Designing a minibinder against a Streptomyces helix-turn-helix protein

The target is a helix-turn-helix protein from Streptomyces.

Target sequence: MNDDAGVIDPAAPTLPISARVIEKLREARRANLMSARALAEAMTGAGYPIQRSVIANLESGRRAEVSIDHVVIAARALRVDVSALLREITDPCLCCEGTPPEGFTCNTCGGVA

Starting binder: QSILEWLQTPEAEGNEVVFEWKLDDLIPQRAELRGLSYNELDALVDEGMRAFRESREAARRFVERLLQ

All structures here, and all verdicts on how a mutation affects binding, are computed rather than measured.

Q: Glu20, in the binder's second helix, rests against the target's Ser35 and forms a salt bridge with its Arg37. What comes of mutating glutamate 20 to arginine?

A: Predicted affinity falls far below that of the starting design, which remains the reference. The variant cannot be placed reliably on the target. A positive side chain now faces the target's Arg37, so repulsion probably replaces attraction.

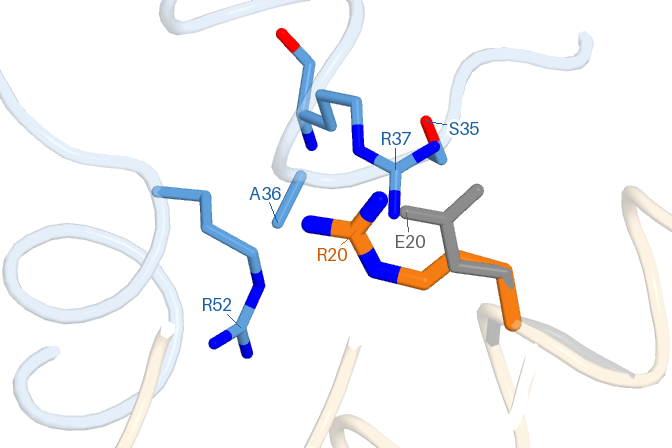
Glutamate 20 to arginine, overlaid on the reference pose, with the old side chain gray, the new one orange and target residues Ser35, Ala36, Arg37 and Arg52 blue. Dashes in these pictures mark polar contacts in a single prediction; the description keeps to bonds found in a majority of the models.

Q: In the binder's third helix, Tyr38 lies against target residues Ser53 and Val54, hydrogen bonding to Arg63 and, through its backbone, to Ser53. How does tyrosine 38 to aspartate fare?

A: The modelled interaction gets stronger, and this variant becomes the reference. Asp38 forms a salt bridge with the target's Arg63 and hydrogen bonds to its Ser53, while the binder's Asp42 loses its own bond to that serine. Pairing the arginine with a full negative charge seems to be worth more than the ring's packing.

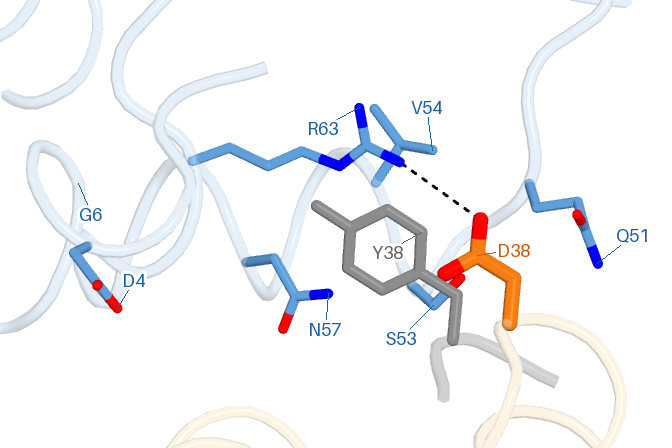
Tyrosine 38 to aspartate, near target residues Ser53, Val54 and Arg63.

Q: The binder's Glu20 now hydrogen bonds to the target's Ser35 while still pairing with its Arg37. What about glutamate 20 to tyrosine?

A: This variant is expected to be a much weaker binder and is set aside. No trustworthy arrangement of the complex emerges, though the lost charge and the bulky ring are both plausible causes.

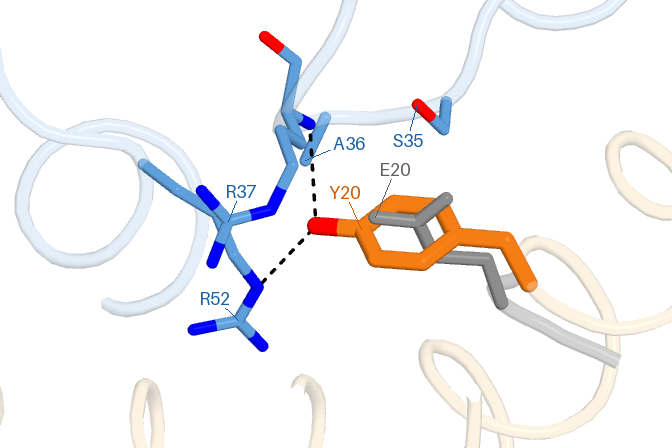
Glutamate 20 to tyrosine, with the target's Ser35, Arg37 and Arg52.

Q: Asp24, in the binder's second helix, hydrogen bonds to the backbone of the target's Ala36 and forms a salt bridge with its Arg52. What does aspartate 24 to tyrosine do?

A: Predicted affinity is far lower, so Asp24 stays. The variant's position on the target is uncertain. A large, neutral ring presumably cannot stand in for a small carboxylate that serves both an arginine and a backbone amide.

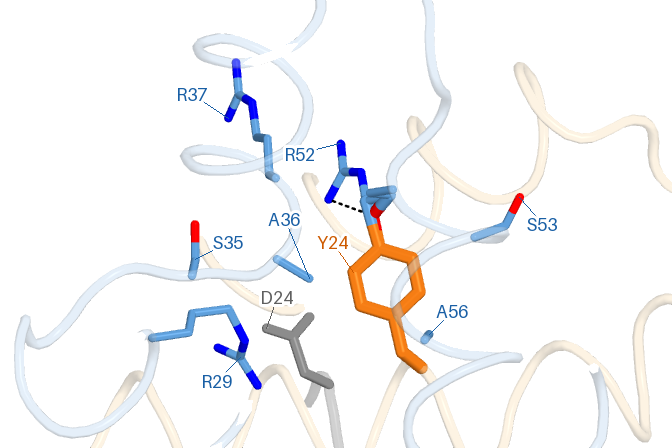
Aspartate 24 to tyrosine, among target residues including Ala36, Arg52 and Ala56.

Q: Further along that helix, the binder's Pro28 sits against the target's Ala56 and Ser60. What follows from proline 28 to tyrosine?

A: Predicted affinity is about the same, and the reference keeps proline. Tyr28 covers the same target residues. Nearby contacts shift: for example, the binder's Glu20 gains a salt bridge to the target's Arg52, while the binder's Asp24 loses its bond to the target backbone. The site appears to have room for a ring, and the gains and losses may cancel.

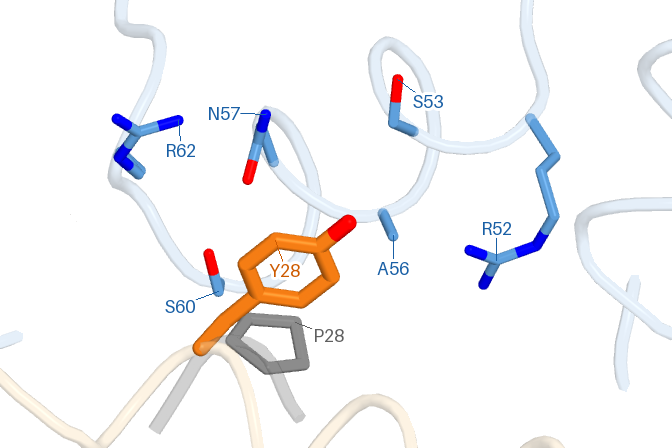
Proline 28 to tyrosine, beside target residues Ala56, Ser60 and Arg62.

Q: Val45, in the binder's third helix, leans on the target's Arg52. How does the design respond to valine 45 to methionine?

A: The modelled interaction gets much weaker, and valine is retained. There is no dependable structure to show why, but the longer side chain may crowd an arginine that also pairs with the binder's Asp24 and Asp42.

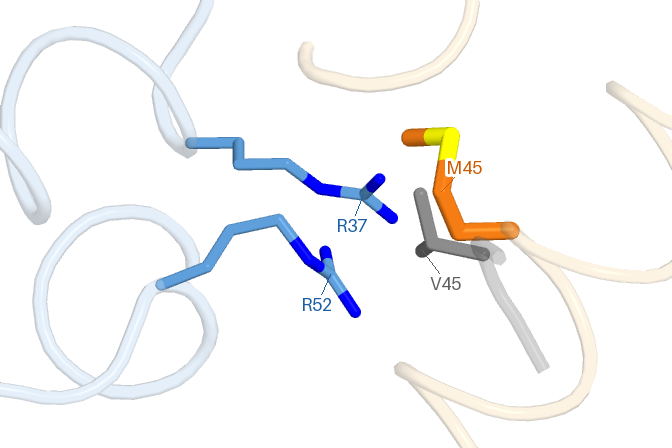
Valine 45 to methionine, with the target's Arg37 and Arg52.

Q: On the same helix, the binder's Asn39 hydrogen bonds to the target's Gln51. What is the effect of asparagine 39 to histidine?

A: Predicted affinity falls, and the mutation is dropped. His39 only grazes the target's Gln51, and the binder's Asp42 also loses its hydrogen bond to that residue. The ring probably cannot put its polar atoms where the amide does.

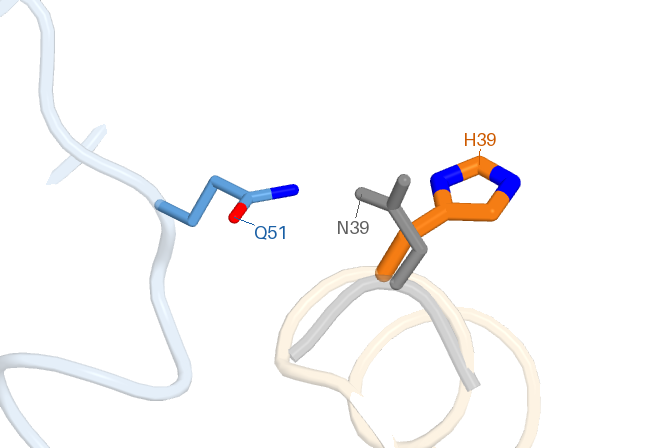
Asparagine 39 to histidine, with the target's Gln51.

Q: Val17, early in the binder's second helix, makes only light contact with the target's Leu33. What happens with valine 17 to proline?

A: A far weaker binder is expected, so the reference is unchanged. The model settles on no clear binding arrangement. Proline lacks a backbone amide hydrogen and restricts the chain, so it may distort a helix that carries much of the interface.

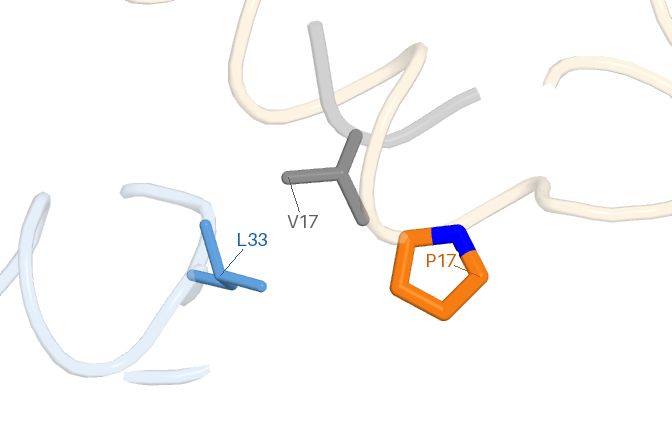
Valine 17 to proline, with the target's Leu33.

Q: And valine 17 to tryptophan, at that same glancing contact with the target's Leu33?

A: Predicted affinity falls steeply, and Val17 remains. The new contacts cannot be read with confidence. The large ring may simply not fit, which together with the proline result suggests a need for a compact residue that leaves the helix undisturbed.

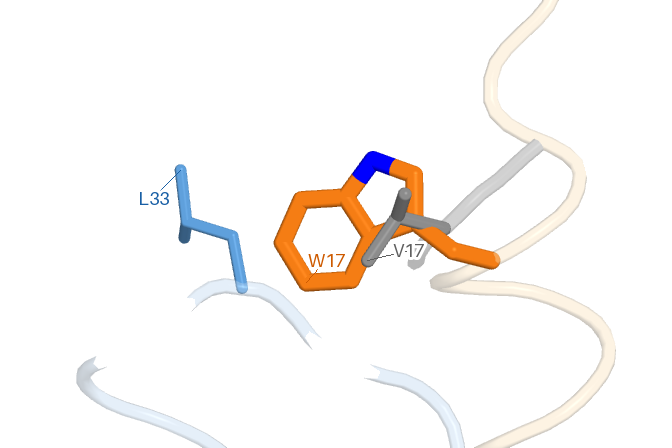
Valine 17 to tryptophan, with the target's Leu33.

Q: Trp21, in the binder's second helix, lies across the target's Arg30, Leu33 and Ser35 and hydrogen bonds to the backbone of its Met34. What results from tryptophan 21 to aspartate?

A: Predicted affinity rises, and Asp21 joins Asp38 in the reference. It forms salt bridges with the target's Arg26, Arg29 and Arg30, which likely outweigh both the lost ring and the nearby negative charge of the target's Glu59. Among other shifts, the binder's Val17 settles against the target's Met34 and Ser35, and the binder's Glu20 pairs with the target's Arg52.

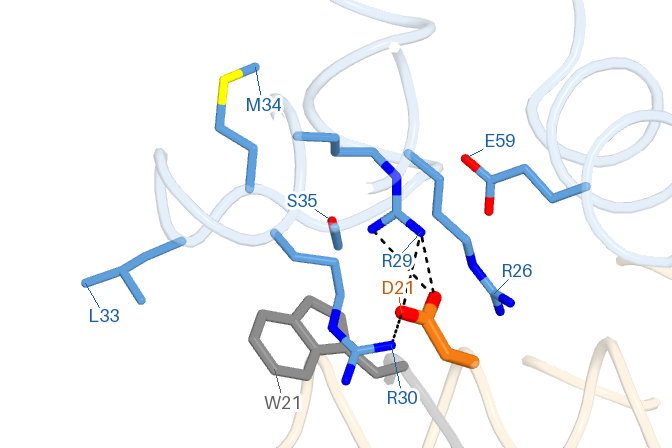
Tryptophan 21 to aspartate, among target residues including Arg26, Arg29, Arg30 and Glu59.

Q: In this reference, the binder's Asp38 touches the target's Ser53 and pairs with its Arg63. What does aspartate 38 to tyrosine, restoring the starting residue, do here?

A: The modelled interaction becomes far weaker, so aspartate stays. Tyr38 rests on the target's Asn57, the salt bridge is gone, and the binder's Val45 parts from the target's Arg52. Swaps in both directions now point to the value of a negative charge here.

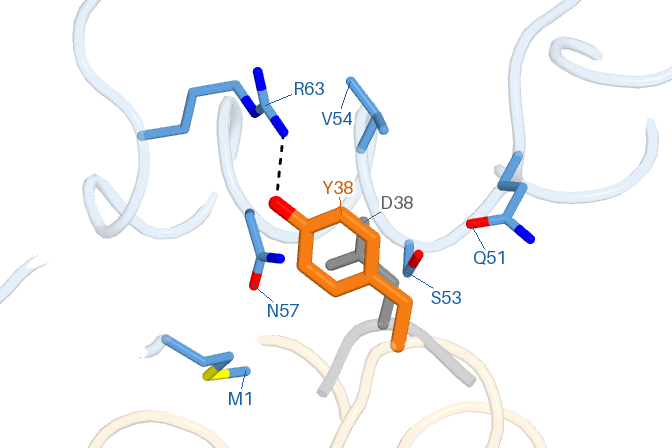
Aspartate 38 to tyrosine, near target residues Ser53, Asn57 and Arg63.

Q: The binder's Asp24 now pairs with the target's Arg52 and contacts its Ala56. How does aspartate 24 to tryptophan turn out?

A: Predicted affinity is much lower, and the variant is discarded. Trp24 spreads over the target's Arg52, Ser53 and Ala56, and the binder's Asp46 picks up a salt bridge to that arginine. As with tyrosine, aromatic surface seems a poor trade for this position's charge.

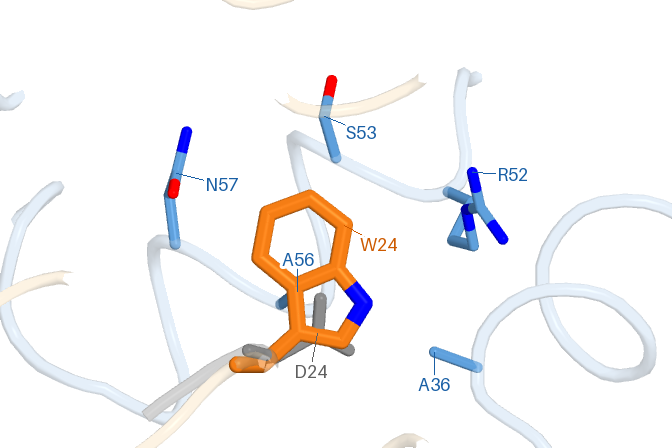
Aspartate 24 to tryptophan, beside target residues Arg52, Ser53 and Ala56.

Q: With the binder's Glu20 in a salt bridge to the target's Arg52, what comes of glutamate 20 to tryptophan?

A: The variant is expected to bind far more weakly, and glutamate is kept. Its placement on the target is unresolved. A bulky, uncharged ring is probably ill suited to a spot flanked by target arginines.

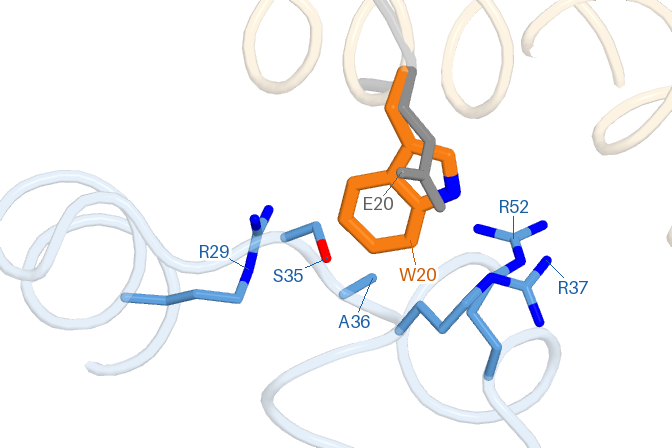
Glutamate 20 to tryptophan, overlaid on the reference pose, with the target's Ser35, Arg37 and Arg52.

Q: Leu41, in the binder's third helix, just brushes the target's Arg52, Ser53 and Asn57. What about leucine 41 to glutamine?

A: Predicted affinity is higher, making this variant the reference. Gln41 hydrogen bonds to the target's Asn57 and Arg62, while the binder's Ile27 and Pro28 gain contact with the target's Arg62 and Ser60, respectively. The amide likely helps by engaging polar neighbors to which leucine offers no hydrogen bonds.

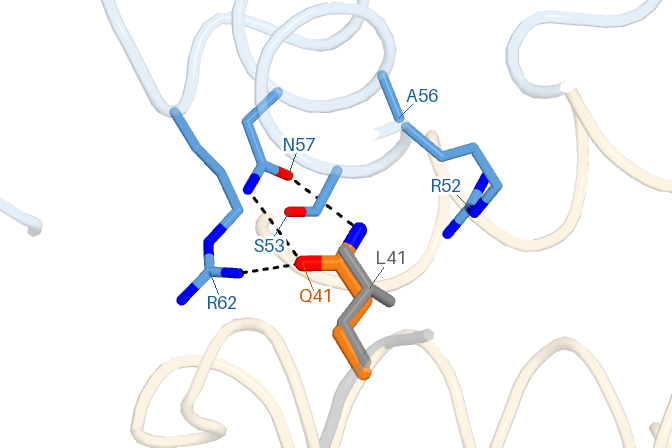
Leucine 41 to glutamine, near target residues Ser53, Asn57 and Arg62.

Q: The binder's Glu20 now only skims the target's Ser35, Ala36, Arg37 and Arg52. What is the effect of glutamate 20 to aspartate?

A: Predicted affinity falls sharply, and the reference stands. Asp20 hydrogen bonds to the target's Ser35, but the binder's Val17 leaves that serine, and the binder's Ile27 and Leu36 lose contacts with the target's Arg62. Since the charge is unchanged, glutamate's length and flexibility appear to matter too, although its faint contacts do not explain so large a loss.

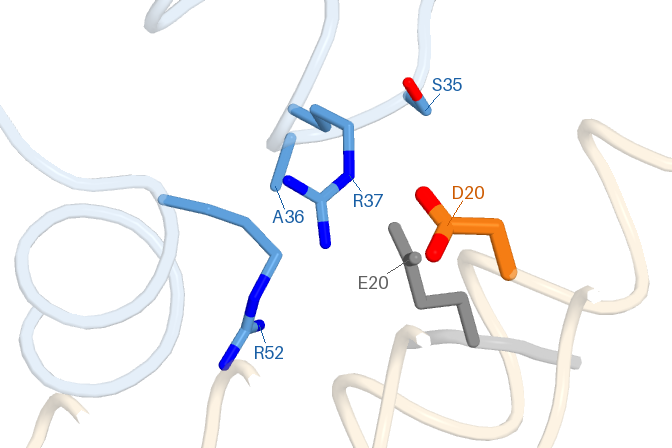
Glutamate 20 to aspartate, with the target's Ser35, Ala36, Arg37 and Arg52.

Q: The binder's Pro28 currently rests on the target's Ser60 and Arg62. How does proline 28 to aspartate fare?

A: The modelled interaction holds roughly steady, and the mutation is not carried forward. Asp28 keeps both contacts and adds a salt bridge to the target's Arg62, but the binder's Asp25 loses its bridge to the target's Arg26. One change may offset the other.

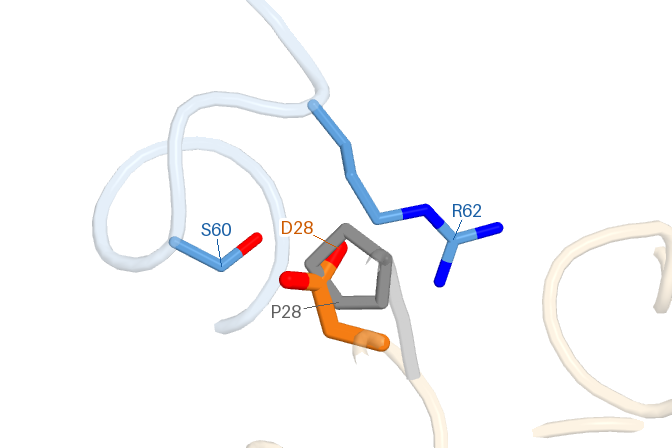
Proline 28 to aspartate, beside the target's Ser60 and Arg62.

The best design overall combines tryptophan 21 to aspartate, tyrosine 38 to aspartate and leucine 41 to glutamine. It is expected to be a much stronger binder than the starting design, and its interface is predicted with confidence.

Final binder: QSILEWLQTPEAEGNEVVFEDKLDDLIPQRAELRGLSDNEQDALVDEGMRAFRESREAARRFVERLLQ

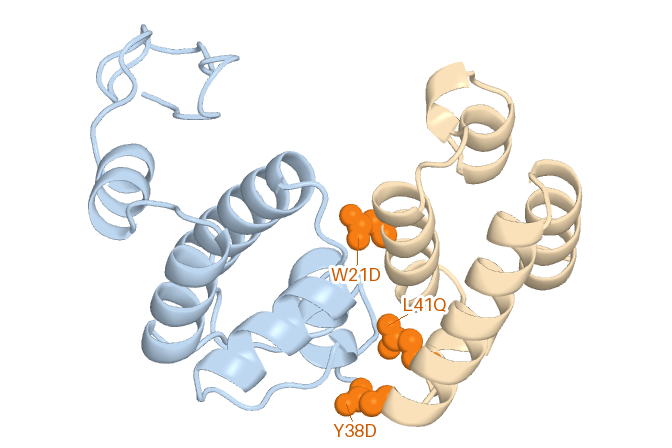
The whole final complex, with the target pale blue, the binder pale orange and the side chains that differ from the start as orange spheres.

Against this arginine-rich surface, the predictions favor well-placed acidic and polar side chains on the binder's second and third helices. Aspartate is preferred to the aromatic residues tried at binder position 21, facing the target's Arg26, Arg29 and Arg30, at 24, facing its Arg52, and at 38, facing its Arg63. The binder's Asp25, Asp42 and Asp46 add further salt bridges, though no variant tests them. Amides suit binder positions 39 and 41, with asparagine near the target's Gln51 and glutamine reaching its Asn57 and Arg62.

The predictions also favor keeping glutamate at binder position 20, where even aspartate is costly, and compact valines at 17 and 45. Position 28 accepts proline, tyrosine or aspartate about equally, so an extra salt bridge is no guarantee of higher predicted affinity. The binder changes to avoid are large rings at 17, 20, 21, 24 and 38, arginine at 20, proline at 17, histidine at 39 and methionine at 45.